# Designing a minibinder for an Amycolatopsis SMI1/KNR4 family protein

The target is an SMI1/KNR4 family protein from Amycolatopsis.

Target sequence: MEPEELRVWLERSSRLSAEFTRGFGARFGYPPGENRVFVADGDDSGDLEELAKLGAPAELLDFFVHVREVSLPDLGNGVFVHSARHVLTGLLGALPTRLAGVVEERITVFGSDGGGSLFALSAGGGQVYRLRGGAFLDGAYEAGHQRTTVVAKDLREFLDGILRELERHVDA

Starting binder sequence: MSEEKRKKFLMEVFGKDEEEAEELVKGKDSGTAKQLIHAKPFGYKIIFYLKQLDEEIAKKVEKKIDEKNGELTFFELIEALK

Co-folded model of the target and the binder:
């Protein structure tokens, strides 16, 4: 995404997250969590350098110039875009770094839902996978037919999906 | 709490479908079991629902989240529900 598009995305997602949160208790009968999009503060420049060395997708690095992380526990069953530090920790062994099985390729896990599904960028095609349950062994996620789906053609489409879901809840 | 209650809790709070919830409760989903539950942003929802089901378990889980500084896995949560 262009820097201007990311600034617009950040402003809109932040506003919608605040509006969504304000109406939550009346609609659902319990208090909301903290639904926020966190602005980048420049403290992660070293982490971005290490991510680049490890081959993290350029579009993800561009995103981290503007956005530190996304934490939306109340959107559906939770949507989280991890911080640069969290992504780096994942690439160093805490999360899968490749798909194995019916699909063989390198991935970068950059997000998750509240139920433990992971969101990962393909190193080859740039599509976003959703990885539901399943084995994680020796840095490889076992890409079974049922548990690995493409949910966006690229990071931009994934992020636009977050906006659409927020808009749907705010407008309802 | 019973296995059926644990399954329903996972479905309500974490959005698991019935098959996913059953696999996780029965220890057949080690990949998810190792994942963190985002307890810092998500703990309020967890505790709200647990209080409706079993107040003593809700207190145990709340204490566990605090002790682990929010770094609680699905495995640890499910063990605390038993």
């Amino acid at each position: 995404m262009e820097p201007e598009e990311l600034r617009v995305w950040l402003e809109r997602s932040s506003r919608l997250s605040a509006e969504f949160t304000r109406g939550f208790g009346a609609r659902f009968g319990y208090p909301p969590g903290e639904n926020r999009v966190f602005v980048a503060d420049g403290d992660d420049s070293g982490d971005l350098e290490e991510l680049a060395k490890l081959g993290a997708p350029a579009e993800l690095l561009d995103f981290f110039v503007h956005v530190r992380e996304v934490s939306l526990p109340d959107l559906g069953n939770g949507v989280f875009v991890h911080s640069a530090r969290h992504v780096l920790t994942g690439l160093l062994g805490a999360l899968p770094t490749r798909l194995a099985g019916v699909v063989e390729e390198r991935i970068t896990v950059f997000g998750s839902d509240g139920g433990g599904s992971l969101f990962a960028l393909s190193a080859g095609g740039g599509q976003v996978y959703r990885l539901r349950g399943g084995a994680f062994l020796d840095g490889a996620y076992e890409a079974g037919h049922q548990r690995t789906t493409v949910v966006a053609k690229d990071l931009r489409e994934f992020l636009d999906g977050i906006l659409r879901e927020l808009e749907r809840h705010v407008d309802a | 709490m019973s296995e059926e209650k644990r399954k329903k809790f996972l479905m309500e709070v974490f959005g698991k479908d019935e098959e996913e919830a059953e696999e996780l409760v029965k220890g057949k989903d080690s990949g998810t079991a190792k994942q963190l539950i985002h307890a810092k942003p998500f703990g309020y929802k967890i505790i709200f629902y647990l209080k409706q089901l079993d107040e003593e378990i809700a207190k145990k889980v709340e204490k566990k989240i605090d002790e682990k500084n929010g770094e609680l896995t699905f495995f640890e949560l499910i063990e605390a529900l038993k």

Every structure here is computed, and every gain, loss or lack of change in binding is an estimate rather than a measurement.

## Helix 4 and the polar contacts

Q: What does K45->E, in the binder's helix 4, do to the starting design?

A: The variant is predicted to bind much more weakly, so K45 stays. The lysine only grazes target Y30 and G76, and with glutamate the binder cannot be placed reliably. Charge reversal may matter, but such light contacts do not explain the size of the loss.

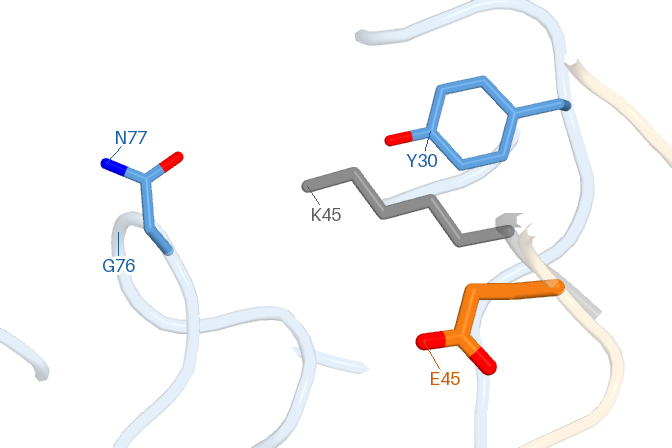
K45->E laid onto the earlier pose, with the old side chain gray, the new one orange, and target Y30, G76 and N77 blue. Throughout, dashed lines are the polar contacts of just the one model drawn; the text counts only contacts that most of the models share.

Q: How does the binder respond to K16->N, in the loop after helix 1?

A: Predicted binding is about the same, and the working design keeps K16. Both residues hydrogen bond to the backbone of target G115, though only lysine also packs against it. The preserved bond, along with small rearrangements elsewhere, may be why the shorter side chain is tolerated.

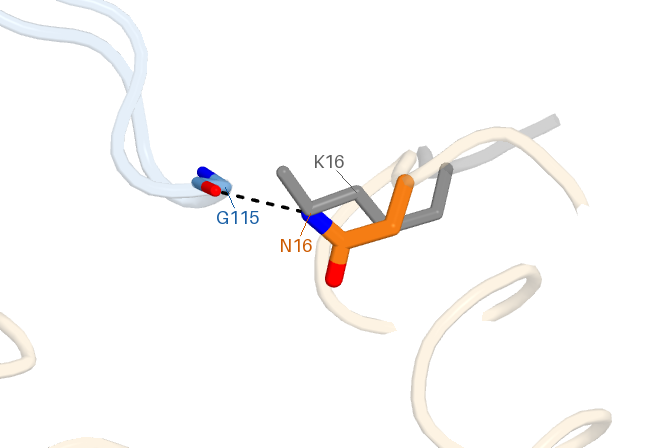
K16->N beside target G115.

Q: What follows from D17->E + E23->R + T32->I, in that loop, helix 2 and helix 3?

A: Much weaker binding is predicted, and the set is dropped. Binder D17 and E23 normally form salt bridges with target R132 and R147, respectively, while binder T32 brushes target G115 and G133. The variant has no dependable pose. An arginine facing target R147 could be repelled, but this step cannot separate the replacements.

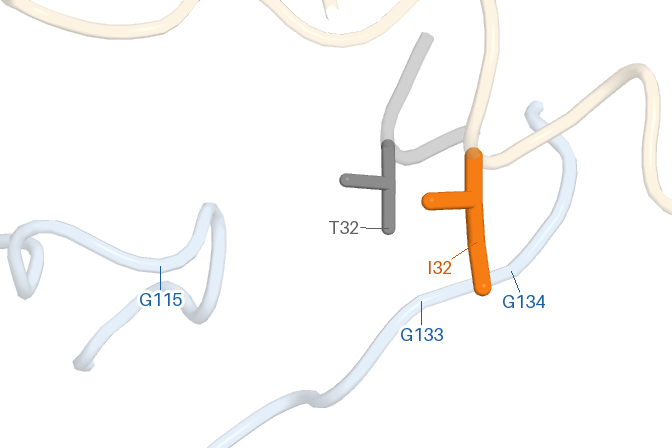
T32->I with target G115, G133 and G134.

Q: What is the effect of K45->A in helix 4?

A: This binder is predicted to bind far more weakly, and K45 again stays. Its placement is uncertain, as with glutamate. Since alanine adds no negative charge, losing the lysine itself seems to be the problem, although its faint contact with target Y30 and G76 does not show why.

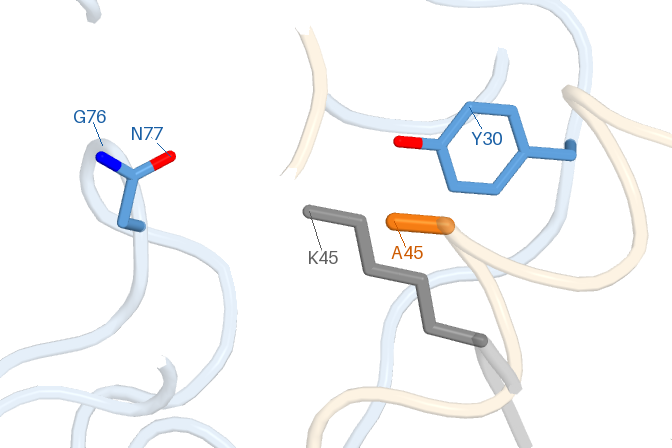
K45->A near target Y30, G76 and N77.

## Around target P73, F80 and the glycine-rich turn

Q: How does P41->A, at the start of helix 4, fare?

A: It is predicted to bind more tightly, and A41 enters the working design. Alanine rests against target P73 and F80 just as proline does, and binder F14 gains contact with target G114. A smaller, less constrained residue may let the helix settle better on this nonpolar patch.

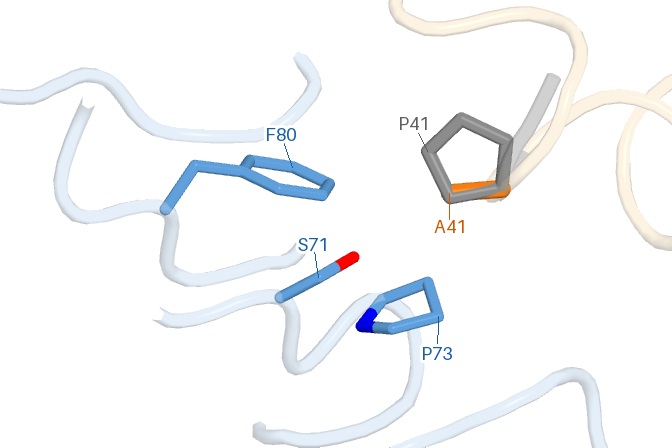
P41->A with target S71, P73 and F80.

Q: What happens with A41->M at the same position?

A: Predicted binding weakens, so A41 remains. Methionine still meets target P73 and F80, but other contacts shift: binder Q35 leaves target L118, binder H38 loses its hydrogen bond to target S112, and binder Y44 slides from target P32 to P31. The extra bulk probably nudges the binder out of position.

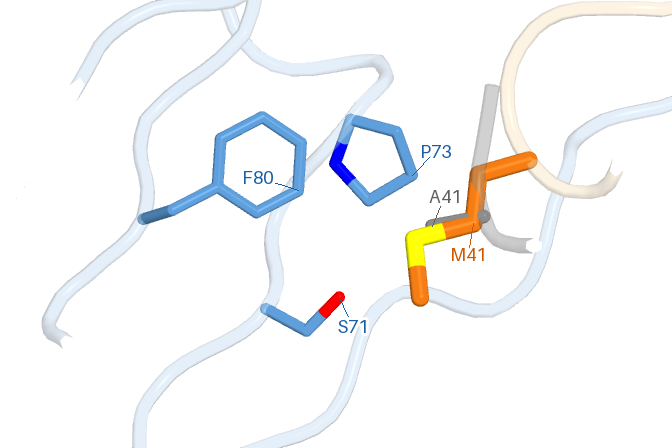
A41->M with target S71, P73 and F80.

Q: What does F74->D do in the binder's helix 6?

A: The variant is predicted to bind much more weakly and is set aside. The phenylalanine ring lies against target G115 and G116, whereas aspartate makes no lasting contact. Binder D29 also loses its hold on target G133 and G134. Glycines leave their backbone exposed, and a broad ring probably covers that surface better than a small charged group.

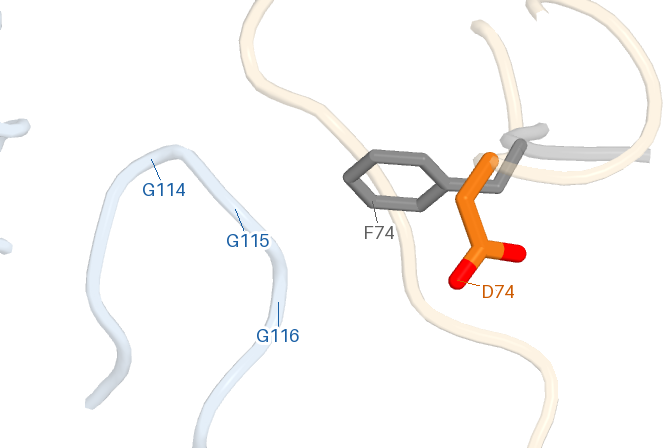
F74->D beside target G114, G115 and G116.

Q: How does F42->M, in helix 4, compare with the working design?

A: Tighter binding is predicted, and M42 is carried forward with A41. Methionine keeps the packing against target P73, F80 and G114 while giving up the ring's contact with target N77. A flexible nonpolar chain may fit this space more comfortably than a rigid ring.

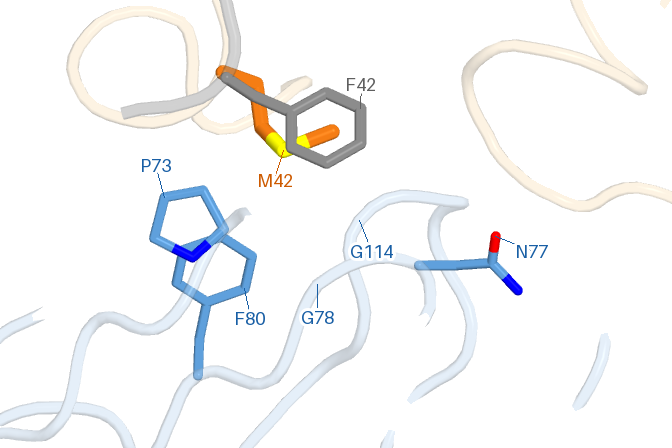
F42->M among target P73, N77, G78, F80 and G114.

Q: What comes of F14->E + G15->H + D29->Q, in helix 1 and the loops flanking helix 2?

A: The combination is predicted to bind far more weakly and is not kept. In the working design, F14 covers target G114 and G115, G15 skims target N77, and D29 engages target G133 and G134. No reliable arrangement emerges for the variant. Losing the ring or crowding the glycine position could each do harm, but the cause is unresolved.

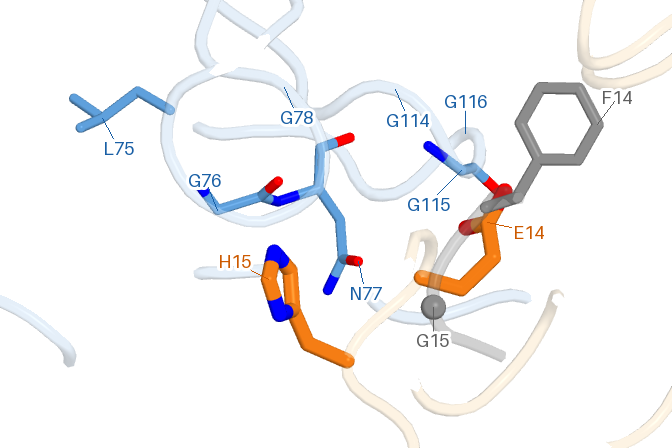
F14->E and G15->H laid onto the earlier pose, near target N77, G114, G115 and G116.

## Helix 3 and the surrounding contacts

Q: What results from G31->N + Q52->E + A80->V, in binder helices 3, 4 and 6?

A: This variant is predicted to bind more tightly, and all three replacements join the working design. N31 retains glycine's backbone hydrogen bond with target G134 and adds packing against target G134, F136 and Y141. Binder K34 also comes to rest on target F136. Binder positions 52 and 80 have no persistent target contact before or after. That makes N31 the likeliest contributor, though the step does not isolate it.

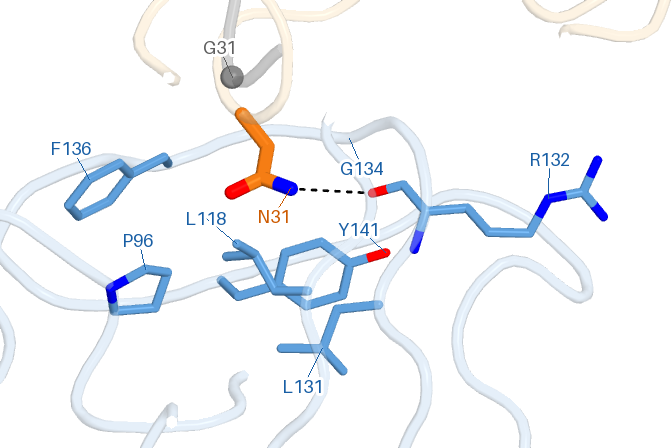
G31->N with nearby target residues including G134, F136 and Y141.

Q: What does H38->K do in the loop before helix 4?

A: Predicted binding is essentially unchanged, and H38 is retained. Histidine lies against target F80 and hydrogen bonds to target S112. Lysine keeps the F80 contact and trades that bond for packing and a backbone hydrogen bond with target G114. Elsewhere, new bonds to target G76 and N77 may offset the contacts that binder D29 and S30 lose at target G133 and G134.

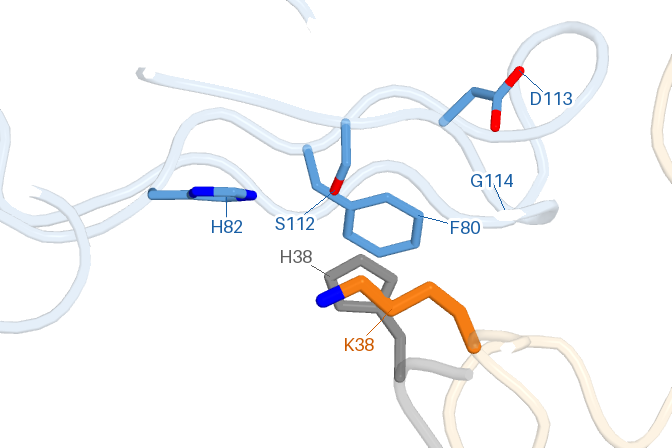
H38->K with target F80, H82, S112, D113 and G114.

Q: How does K16->D + E19->L + E20->K, in helix 2 and the loop before it, turn out?

A: The binder is predicted to bind more weakly, so the working design stands. The salt bridges from binder E19 to target R147 and from binder E20 to target R132 disappear, and D16 only grazes target G115. The new K20 bonds to the backbone of target G115 and leans on target R132, apparently without making up the difference. Acidic partners probably suit these arginines better, though the individual effects are unknown.

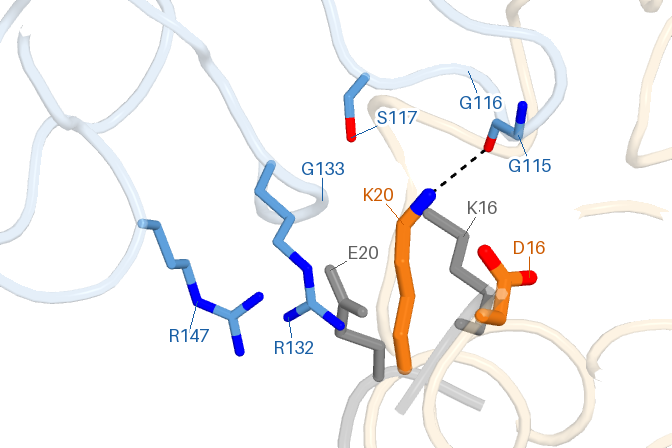
E20->K and K16->D near target G115, R132 and R147.

Q: What is the outcome of D29->S + A41->I + Y44->F, in the loop before helix 3 and in helix 4?

A: Predicted binding falls sharply, and none is adopted. The variant cannot be positioned with confidence. Phenylalanine lacks the hydroxyl of binder Y44, a residue that hydrogen bonds to target D74 and the backbone of target G33. Isoleucine may crowd target P73 and F80, and serine may loosen the contact with target G133 and G134. Any of these could contribute.

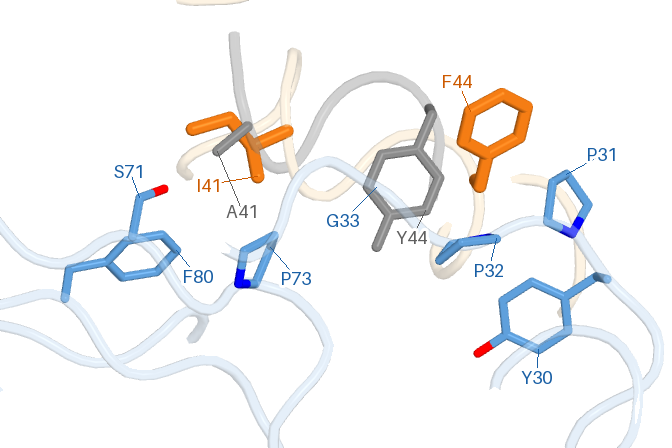
Y44->F and A41->I with target residues including P32, G33, P73 and F80.

Q: What does T32->V do in helix 3?

A: It is predicted to bind much more weakly, so T32 stays. Threonine sits lightly against target G115, G116 and G133. Valine, similar in shape but without the hydroxyl, packs against target G133, while binder D29 and S30 lose contacts with the target's G133–G134 segment. The same losses accompany the neutral H38->K, so they are an incomplete explanation. The hydroxyl may matter here, which would also fit the earlier set containing T32->I.

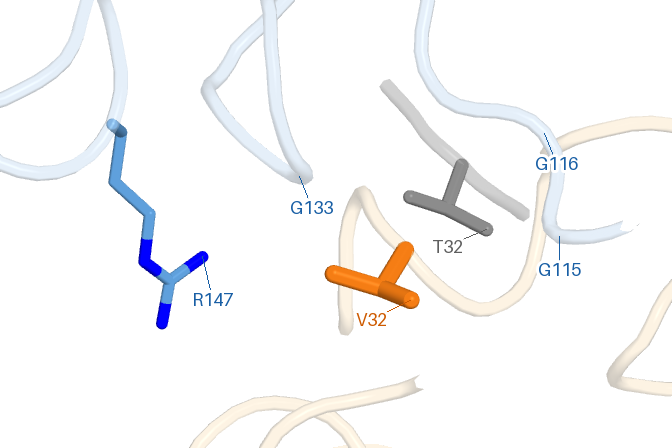
T32->V with target G115, G116, G133 and R147.

## Across from the target's arginines and glycines

Q: How does E23->A + H38->F + F74->Y, in helix 2, the loop before helix 4, and helix 6, perform?

A: Far weaker binding is predicted, and the set is discarded. A23 cannot form the salt bridge to target R147. F38 packs against target F80, S112 and G114 but lacks histidine's hydrogen bond, and Y74 bonds to the backbone of target G115 while leaving target G116. Target R147 also loses binder E19 and pairs with binder D29 instead. The lost polar contacts may outweigh the new ones, but no single replacement can be blamed.

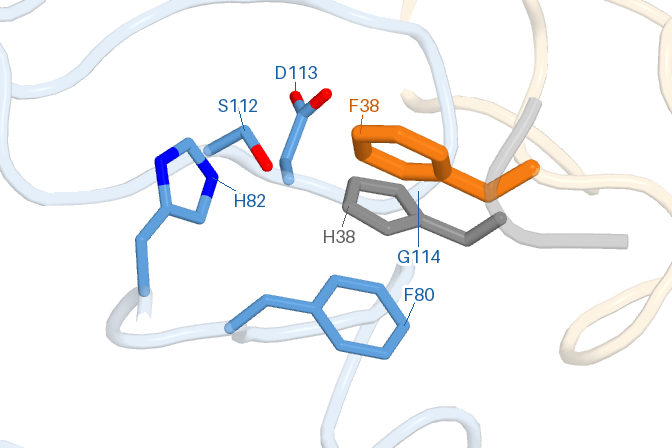
H38->F with target F80, H82, S112, D113 and G114.

Q: What happens with D17->E alone, in the loop after helix 1?

A: Predicted binding holds steady, and D17 is kept. Either acid forms a salt bridge with target R132, so charge seems to matter more than length, although binder E19 loses its bridge to target R147. This suggests that E23->R, T32->I or both drove the loss in the earlier set containing D17->E.

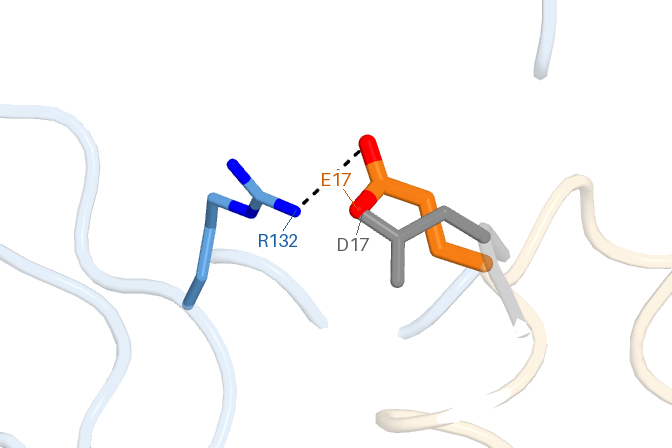
D17->E beside target R132.

Q: How does the binder take N31->F in helix 3?

A: It is predicted to bind far more weakly, and N31 remains. Asparagine fits against target G134, F136 and Y141, whereas the phenylalanine variant has no trustworthy pose. The site accepts glycine and asparagine, so a large ring may simply exceed the available room.

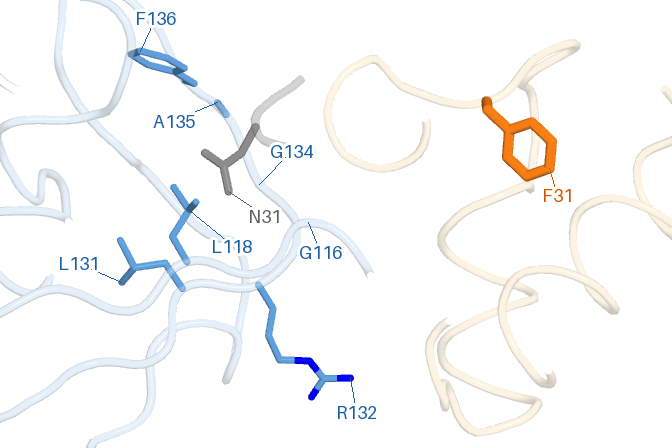
N31->F laid onto the earlier pose, near target L118, L131, G134 and F136.

Q: What is the effect of G15->L, in the loop after helix 1?

A: Much weaker binding is predicted, so G15 stays. Glycine has only slight contact with target N77, and the leucine variant cannot be placed reliably. The loop may need glycine's small size or backbone freedom, a reading consistent with the earlier set containing G15->H.

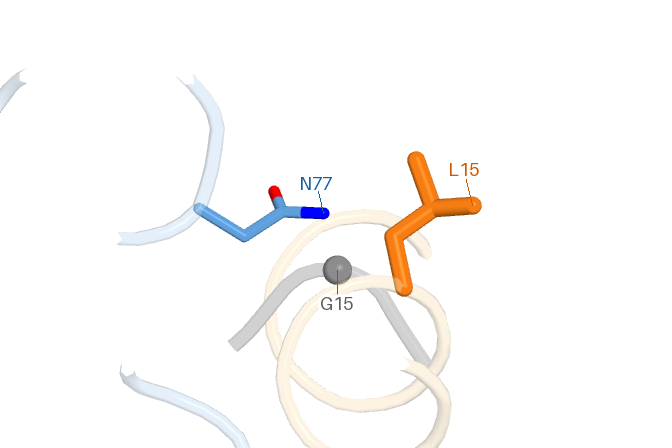
G15->L laid onto the earlier pose, beside target N77.

## The whole interface

The best design carries P41->A + F42->M + G31->N + Q52->E + A80->V. It is predicted to bind much more tightly than the starting binder, and its interface is modelled with confidence.

Final binder sequence: MSEEKRKKFLMEVFGKDEEEAEELVKGKDSNTAKQLIHAKAMGYKIIFYLKELDEEIAKKVEKKIDEKNGELTFFELIEVLK

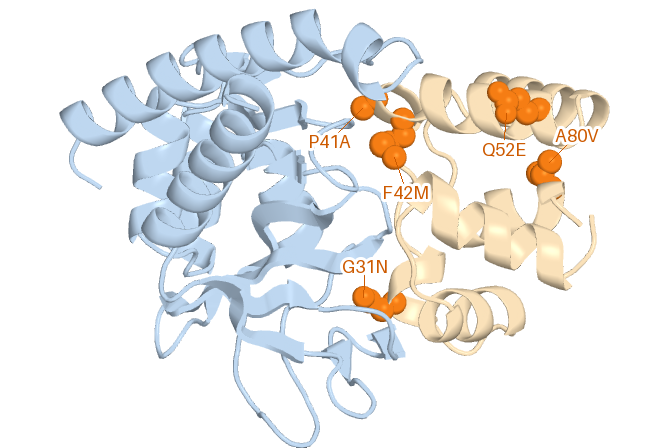
The final complex, with the target pale blue, the binder pale orange, and side chains that differ from the start as orange spheres.

Against target P73 and F80, the predictions favor a small residue at binder position 41 and a flexible nonpolar one at 42, here alanine and methionine. Beside target G134, F136 and Y141, they favor a modest side chain at binder position 31, with asparagine supported as part of a combined step.

The favored design covers the target's G114–G116 turn with the rings of F14 and F74, and offers acidic D17, E19, E20 and E23 to target R132 and R147. Binder Y44 hydrogen bonds to target G33 and D74, while binder F48 rests on target Y30. There is some latitude at binder positions 16, 17 and 38, where asparagine, glutamate and lysine, respectively, leave predicted binding about the same.

The predictions also favor keeping binder G15, T32 and K45, however slight their contacts look. They argue against bulky side chains at binder positions 15, 31 and 41, against aspartate at 74 and, less certainly, against stripping the acids from helix 2.